# Nanobody substitutions against Variovorax TssJ

The target was TssJ, a type VI secretion system lipoprotein from an unclassified Variovorax, possibly represented by just one domain. The site combined a helical patch rich in phenylalanine, a short piece of strand and several loops bearing charged residues.

Target sequence: MTTVAVSLTAGPDANPDARGRASPLTVRVYALKSPGPFEGADFFSLFEKDQATLGAELVQREEVLLRPGESKKLDFNLPPDAKAIGVMAAFRDLDRARWREVRPVTTGKAQSLDVLLGARQMRIDAK

Starting nanobody: DVQLVESGGGLVQPGGSLRLSCAASESIAGVYLMAWYRQGPGEQRELVAVITLGRKTYYADSVKGRFTISRDNAKNMVYLLMSNLRPEDTAVYYCNRDFETPWGQGTQVTVSS

Computed backbone of the complex, before any changes:
């Protein structure tokens, strides 16, 4: 059993539209046996067909919608073969966005990840 | 309130080509994502192609190498050039901006001999 607490926070400027107004952001968190298929997939393969794209590597999938300034927590209780947490966010400005990040997880340890979502990027801080 | 009007569909033989058009009622010059979706008989709507403001493109595996999406921001037009059409491409095709609703009426493409 591997316990991972994931905190997702969207900044007040998250995911701006063409007029610069912050907008809601879809965020998905994947527990993965290995990061390869997640890291190698294009955005739309993940966004539209993530279960098929990730295949046998996908252990658990969670999706939330974050409004600007909003925070949400997700708790994962994972089998020992889950080795990574992958996060993707559906930023409108895909040309410039850093929309994907992955972090390893240590089997059998309780861990926390803080995911910060800005205008066009995310950052994952492990604690 | 943006309206998207699809056109250019029709009946075509397998192996044939069609060019779909999408006319937007407002400027698309600042729109990050323009897309084509399709919905076949009894199927859910599926993403076919996306073009970004920077003109990067993404295609569903089923259409890669056969379909080309383009955008003309000056004319507020998005196009889908479809080549080597197959019976499984039969669907109503919908244009979309920024993955938002509402959907237009779509344009029917029928691939049959």
């Amino acid at each position: 059993m591997t316990t991972v607490a994931v905190s997702l926070t969207a900044g007040p400027d998250a995911n701006p539209d063409a007029r610069g107004r912050a907008s809601p952001l879809t965020v998905r968190v994947y527990a993965l046996k290995s990061p390869g298929p997640f890291e190698g997939a294009d955005f739309f393969s993940l966004f539209e067909k993530d279960q098929a794209t990730l295949g046998a590597e996908l252990v658990q999938r969670e999706e939330v919608l974050l409004r600007p300034g909003e925070s949400k927590k997700l708790d994962f209780n994972l089998p020992p073969d889950a080795k990574a947490i992958g996060v993707m966010a559906a930023f409108r400005d895909l040309d410039r966005a850093r929309w994907r990040e992955v972090r390893p997880v240590t089997t059998g340890k309780a861990q926390s990840l803080d995911v910060l979502l800005g205008a066009r990027q995310m950052r994952i801080d492990a604690k | 309130d943006v309206q998207l009007v699809e056109s250019g569909g029709g009946l075509v033989q397998p192996g044939g080509s069609l060019r779909l058009s999408c006319a937007a009622s407002e400027s698309i010059a600042g729109v990050y994502l323009m897309a084509w979706y399709r919905q076949g008989p009894g199927e859910q709507r599926e993403l076919v192609a996306v073009i970004t403001l920077g003109r990067k493109t993404y295609y569903a595996d089923s259409v890669k190498g056969r379909f080309t999406i383009s955008r003309d921001n000056a004319k507020n037009m998005v196009y889908l050039l479809m080549s080597n059409l197959r019976p499984e491409d039969t669907a109503v095709y919908y244009c979309n901006r920024d993955f938002e609703t509402p959907w237009g009426q779509g344009t029917q493409v029928t691939v049959s001999s």

Nothing was tested at the bench: all structures and changes in binding were model predictions. Numbering ran sequentially along each chain, without an antibody scheme. Each round altered the nanobody and was compared with the parent, the best design up to that point.

## Round 1: G30K/L53R/Y58Q

Gly30 in CDR1 and Leu53 in CDR2 grazed the target's Ala18 and Asp95, respectively, while Tyr58 in CDR2 packed on its Phe44. Predicted affinity was lower, and the parent stayed. The variant had no reliable pose. Losing the aromatic contact may have mattered, but the substitutions could not be separated.

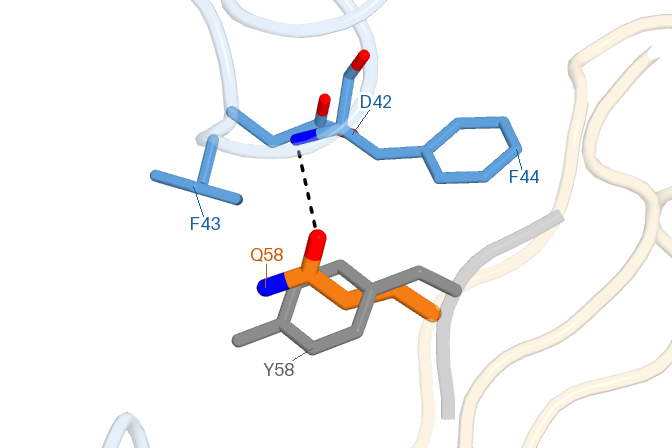
Y58Q beside target Asp42, Phe43 and Phe44, with the old side chain gray, the new one orange and target residues blue. Only one of the repeated predictions is pictured each time, with dashes for its possible hydrogen bonds; the description keeps to bonds found in a majority of the models.

## Round 2: G30T/L33P/F99R

Gly30 lay near target Ala18, Leu33 in CDR1 rested on target Leu94, and Phe99 in CDR3 met target Phe44 and Phe47. The combination was predicted to be strongly deleterious and was dropped. It could not be placed with confidence. A charge in the aromatic patch and a proline constraining CDR1 were both plausible causes.

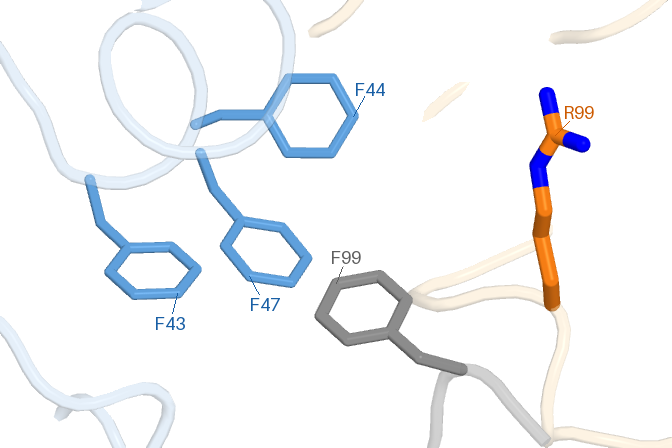
F99R with target Phe43, Phe44 and Phe47.

## Round 3: Y32D/L53R/T101R

Tyr32 in CDR1 packed on the target's Asp17, Ala18, Arg92 and Asp93 and hydrogen-bonded to its Arg120. Leu53 brushed target Asp95, and Thr101 in CDR3 had no stable contact. Predicted affinity was much lower, so the parent stood. No dependable pose emerged. Replacing a ring with a carboxylate among target aspartates was one possible reason.

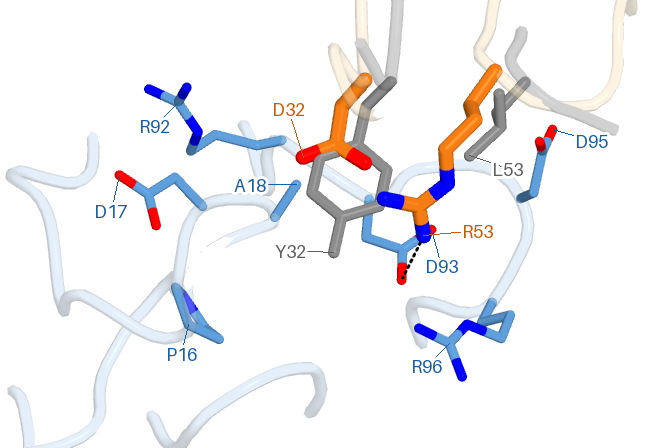
Y32D and L53R with target Asp17, Ala18, Arg92, Asp93 and Asp95.

## Round 4: Y58L

This time Tyr58, which lay against target Phe44, changed alone. The substitution was predicted to be deleterious and was not kept. The pose became uncertain, suggesting that a branched hydrophobic side chain could not stand in for the flat tyrosine ring.

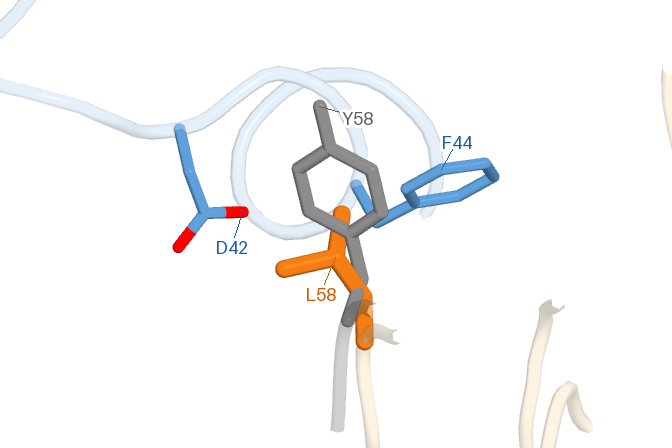
Y58L beside target Asp42 and Phe44.

## Round 5: L53K

Leu53 had only glancing contact with target Asp95. With lysine there, predicted affinity was much higher, and the variant became the parent. Lys53 also merely skimmed Asp95, so the contacts did not explain the gain. A positive charge near the aspartate may have helped, although arginine here had appeared only in unfavorable combinations.

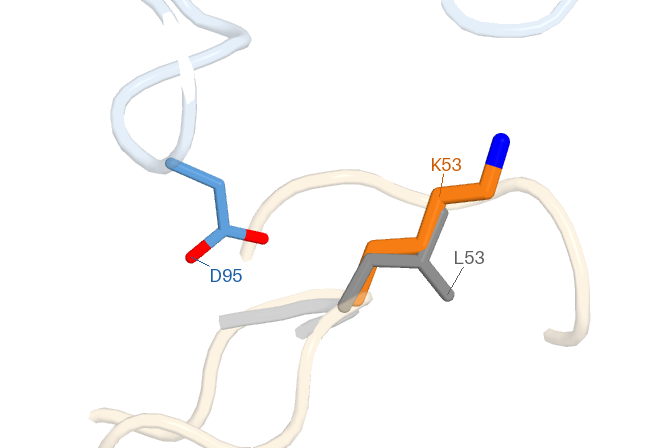
L53K beside target Asp95.

## Round 6: Y58N

Asparagine replaced the Tyr58 ring that packed on target Phe44. Predicted affinity was far lower, and the parent was retained. Asn58 still touched Phe44, and the nanobody's Phe99 gained contact with target Phe43. As with leucine, the smaller side chain probably covered Phe44 less well than an aromatic ring.

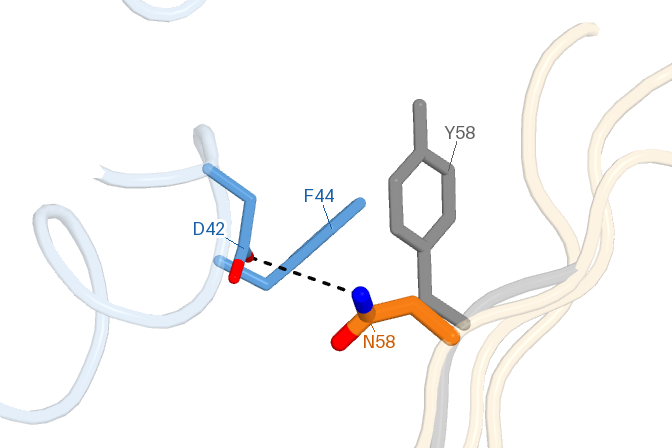
Y58N beside target Asp42 and Phe44.

## Round 7: G54S

Gly54 in CDR2 hydrogen-bonded through its backbone to target Asp95. Serine was predicted to be deleterious and was discarded. Ser54 kept that bond and added both packing and further hydrogen bonding to Asp95, so the contacts did not account for the loss. The loop may have needed a backbone shape that glycine adopts more easily.

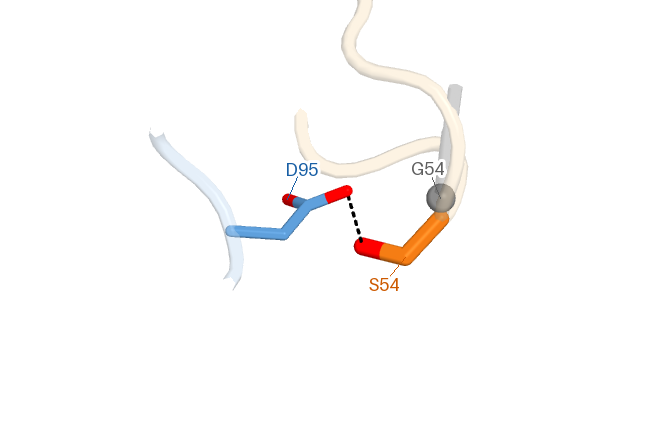
G54S beside target Asp95.

## Round 8: F99L/E100Y/T101G

In CDR3, Phe99 packed on target Phe44 and Phe47, Glu100 formed a salt bridge with target Arg92, and Thr101 made no lasting contact. Together the substitutions were predicted to be beneficial, and all were carried forward.

Leu99 packed on target Phe43 and Phe47. Tyr100 lay against target Thr26 and Arg92 and hydrogen-bonded to the backbone of Thr26 and Ala90, while Gly101 stayed out of contact. The nanobody's Asp98 also gained packing on Arg92. These additions may have outweighed the lost salt bridge, but no single substitution could be credited.

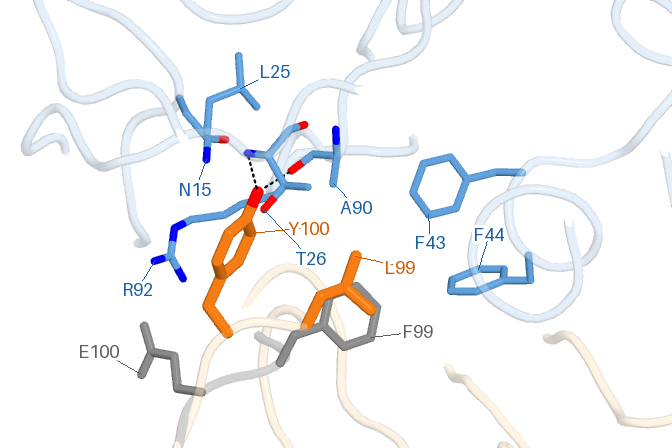
E100Y and F99L with target Thr26, Phe43, Phe44, Ala90 and Arg92.

## Round 9: D98W

Asp98 in CDR3 packed on target Arg92 and formed a salt bridge with it. Tryptophan gave lower predicted affinity and was not adopted. Trp98 reached the target's Phe43, Phe44, Phe47 and Ala90, but the salt bridge vanished. Leu99 lost target Phe43, and framework Tyr37 and Tyr100 lost their hydrogen bonds to target Glu48 and Thr26, respectively. The bulky ring apparently displaced its neighbors as well as removing the charge.

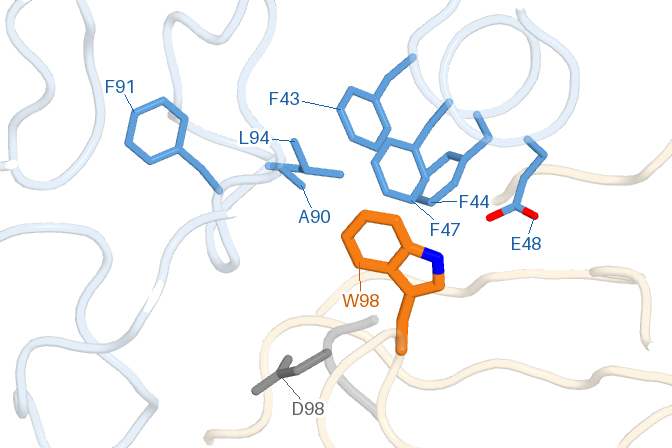
D98W with target Phe43, Phe44, Phe47, Glu48 and Ala90.

## Round 10: D98V

Valine took the place of Asp98, the charged partner of target Arg92. This was predicted to be strongly deleterious, leaving the parent in place. No trustworthy pose was found. Valine could not pair with the arginine and, unlike tryptophan, probably offered little packing in return.

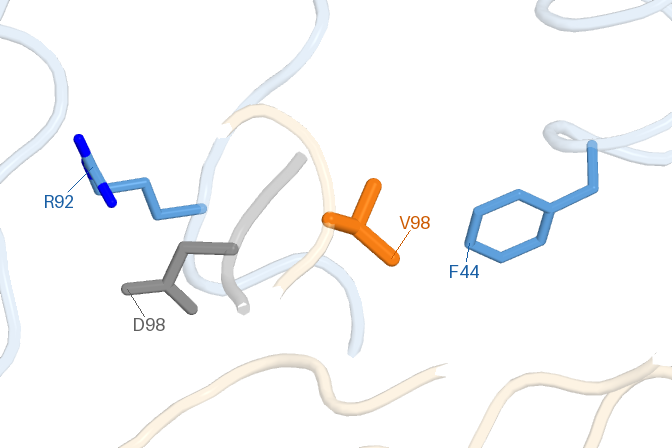
D98V with target Phe44 and Arg92.

## Round 11: Y32E

Tyr32 packed on the target's Asp17, Arg92 and Asp93 and hydrogen-bonded to its Arg120. Predicted affinity was much lower with glutamate, which was rejected. Glu32 still touched Arg92 and Asp93 but lost Asp17 and Arg120, and its negative charge sat close to Asp93. Repulsion and the missing ring were likely causes, consistent with the aspartate in round 3.

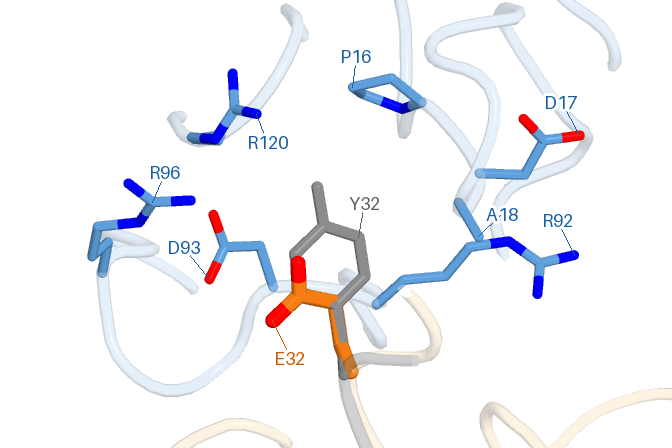
Y32E with target Asp17, Arg92, Asp93 and Arg120.

## Round 12: L33G

Leu33 packed against target Leu94. Removing its side chain was predicted to be beneficial, and this variant became the parent. Gly33 hardly reached Leu94, but the nanobody's Thr52 now packed there. Asp98 gained a backbone hydrogen bond with target Arg92, and Leu99 reached target Ala90. The freed space perhaps let the surrounding loops settle closer.

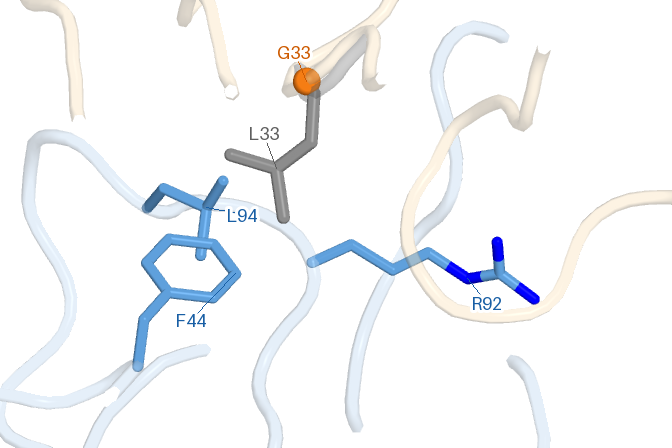
L33G with target Phe44, Arg92 and Leu94.

## Round 13: G30W

Gly30 sat at the edge of the interface, just brushing target Ala18. Tryptophan gave far lower predicted affinity, so glycine remained. Trp30 made the same marginal contact, which left the drop unexplained. A side chain here may have disturbed the shape of CDR1.

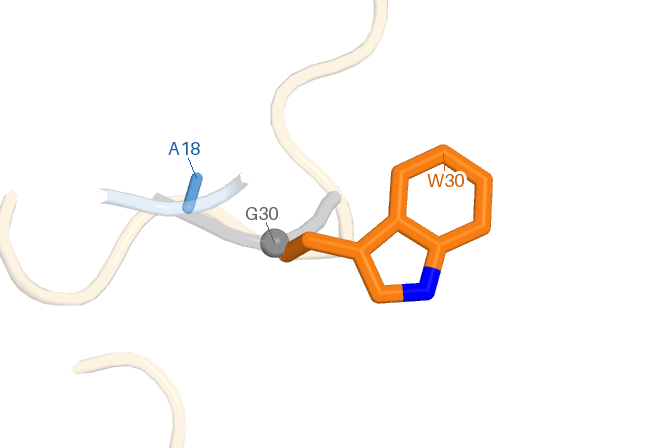
G30W beside target Ala18.

## Round 14: G30L/K56R/Y100F

Gly30 and CDR2's Lys56 lightly touched target Ala18 and Asp95, respectively. Tyr100 packed on target Thr26, Ala90 and Arg92 and hydrogen-bonded to the backbone of Thr26 and Ala90. The set was predicted to be strongly deleterious and was abandoned.

Arg56 gained a salt bridge with Asp95 and a hydrogen bond to the backbone of target Leu94, while Leu30 still only grazed Ala18. Phe100, lacking the hydroxyl, kept only its packing on Arg92. Tyr37 lost contact with target Glu48, and Asp98 lost its backbone hydrogen bond with Arg92. Either the missing hydroxyl or a side chain at position 30 could have outweighed the new contacts.

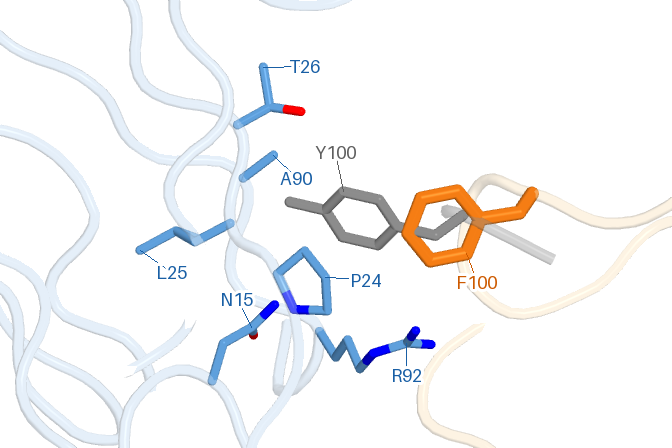
Y100F with target Thr26, Ala90 and Arg92.

## Round 15: L99P

Leu99 nestled among the target's Phe43, Phe44, Phe47, Ala90 and Leu94. With proline, predicted affinity was much lower, and the parent was kept. The variant lacked a credible pose. Proline probably filled this hydrophobic pocket poorly and restricted the CDR3 backbone.

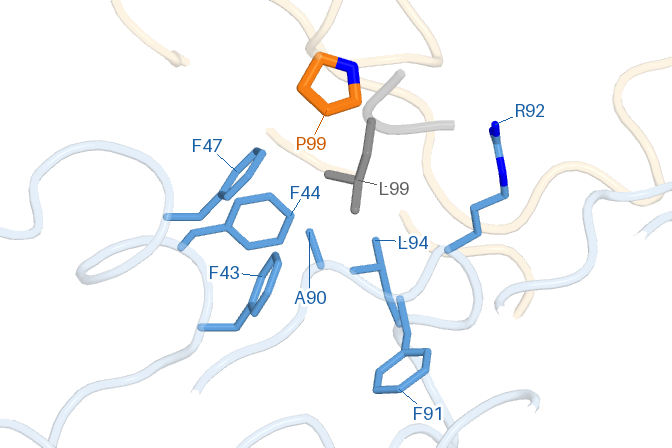
L99P, overlaid on the parent's pose, with target Phe43, Phe44, Phe47, Ala90 and Leu94.

## Round 16: D98E

Asp98 held target Arg92 through a salt bridge, packing and a backbone hydrogen bond. Glutamate was predicted to be strongly deleterious and was not retained. No pose could be assigned confidently. Since the charge was unchanged, the position seemed to require aspartate's shorter reach as well.

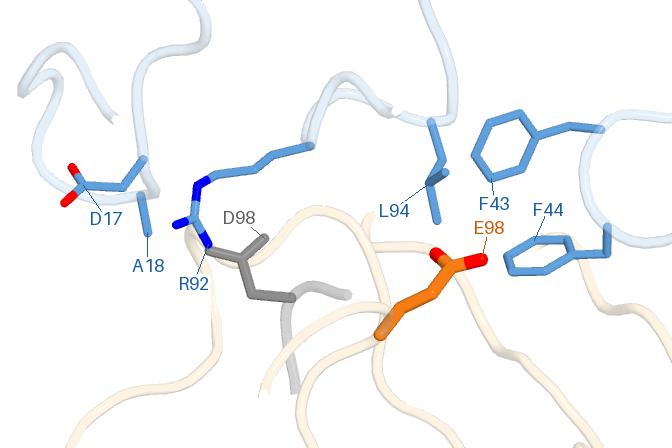
D98E, overlaid on the parent's pose, with target Phe44, Arg92 and Leu94.

## The final design

The best design came from round 12 and carried L33G/L53K/F99L/E100Y/T101G. Its predicted affinity was much higher than that of the starting nanobody, and its interface was modelled with confidence.

Final nanobody: DVQLVESGGGLVQPGGSLRLSCAASESIAGVYGMAWYRQGPGEQRELVAVITKGRKTYYADSVKGRFTISRDNAKNMVYLLMSNLRPEDTAVYYCNRDLYGPWGQGTQVTVSS

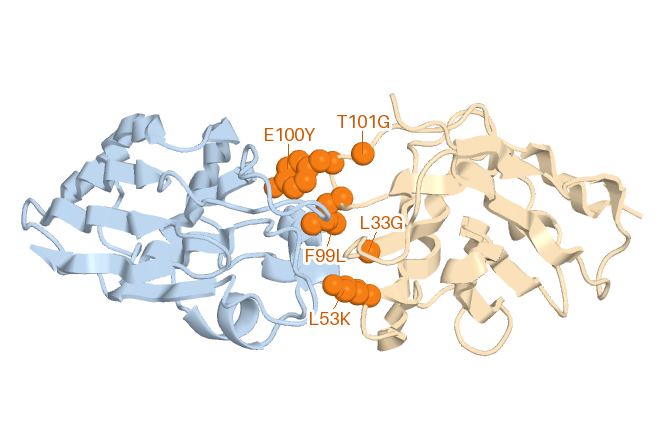
The final complex, with TssJ pale blue, the nanobody pale orange and side chains that differ from the start as orange spheres.

## What the predictions favored

On the target's phenylalanine patch, the predictions favored aromatic Tyr58 against Phe44 and hydrophobic Leu99 among Phe43, Phe44 and Phe47. The nanobody's Leu47 and Val50 also packed on Phe44, and its Tyr37 hydrogen-bonded to target Glu48, though these positions were never varied.

Around target Arg92, they favored short, acidic Asp98, the ring of Tyr32, and Tyr100, whose hydroxyl appeared to anchor it to the target backbone. Positions 99 and 100 were, however, improved only as part of a set. Near target Leu94 and Asp95, they favored lysine at 53 and glycine at 33 and 54, with the nanobody's Thr52 contacting both target residues.

The predictions argued against an acid at 32, a smaller nonaromatic residue at 58, proline at 99, and replacing Gly30 or Asp98. Extra contacts alone did not ensure higher predicted affinity, especially when they cost existing ones.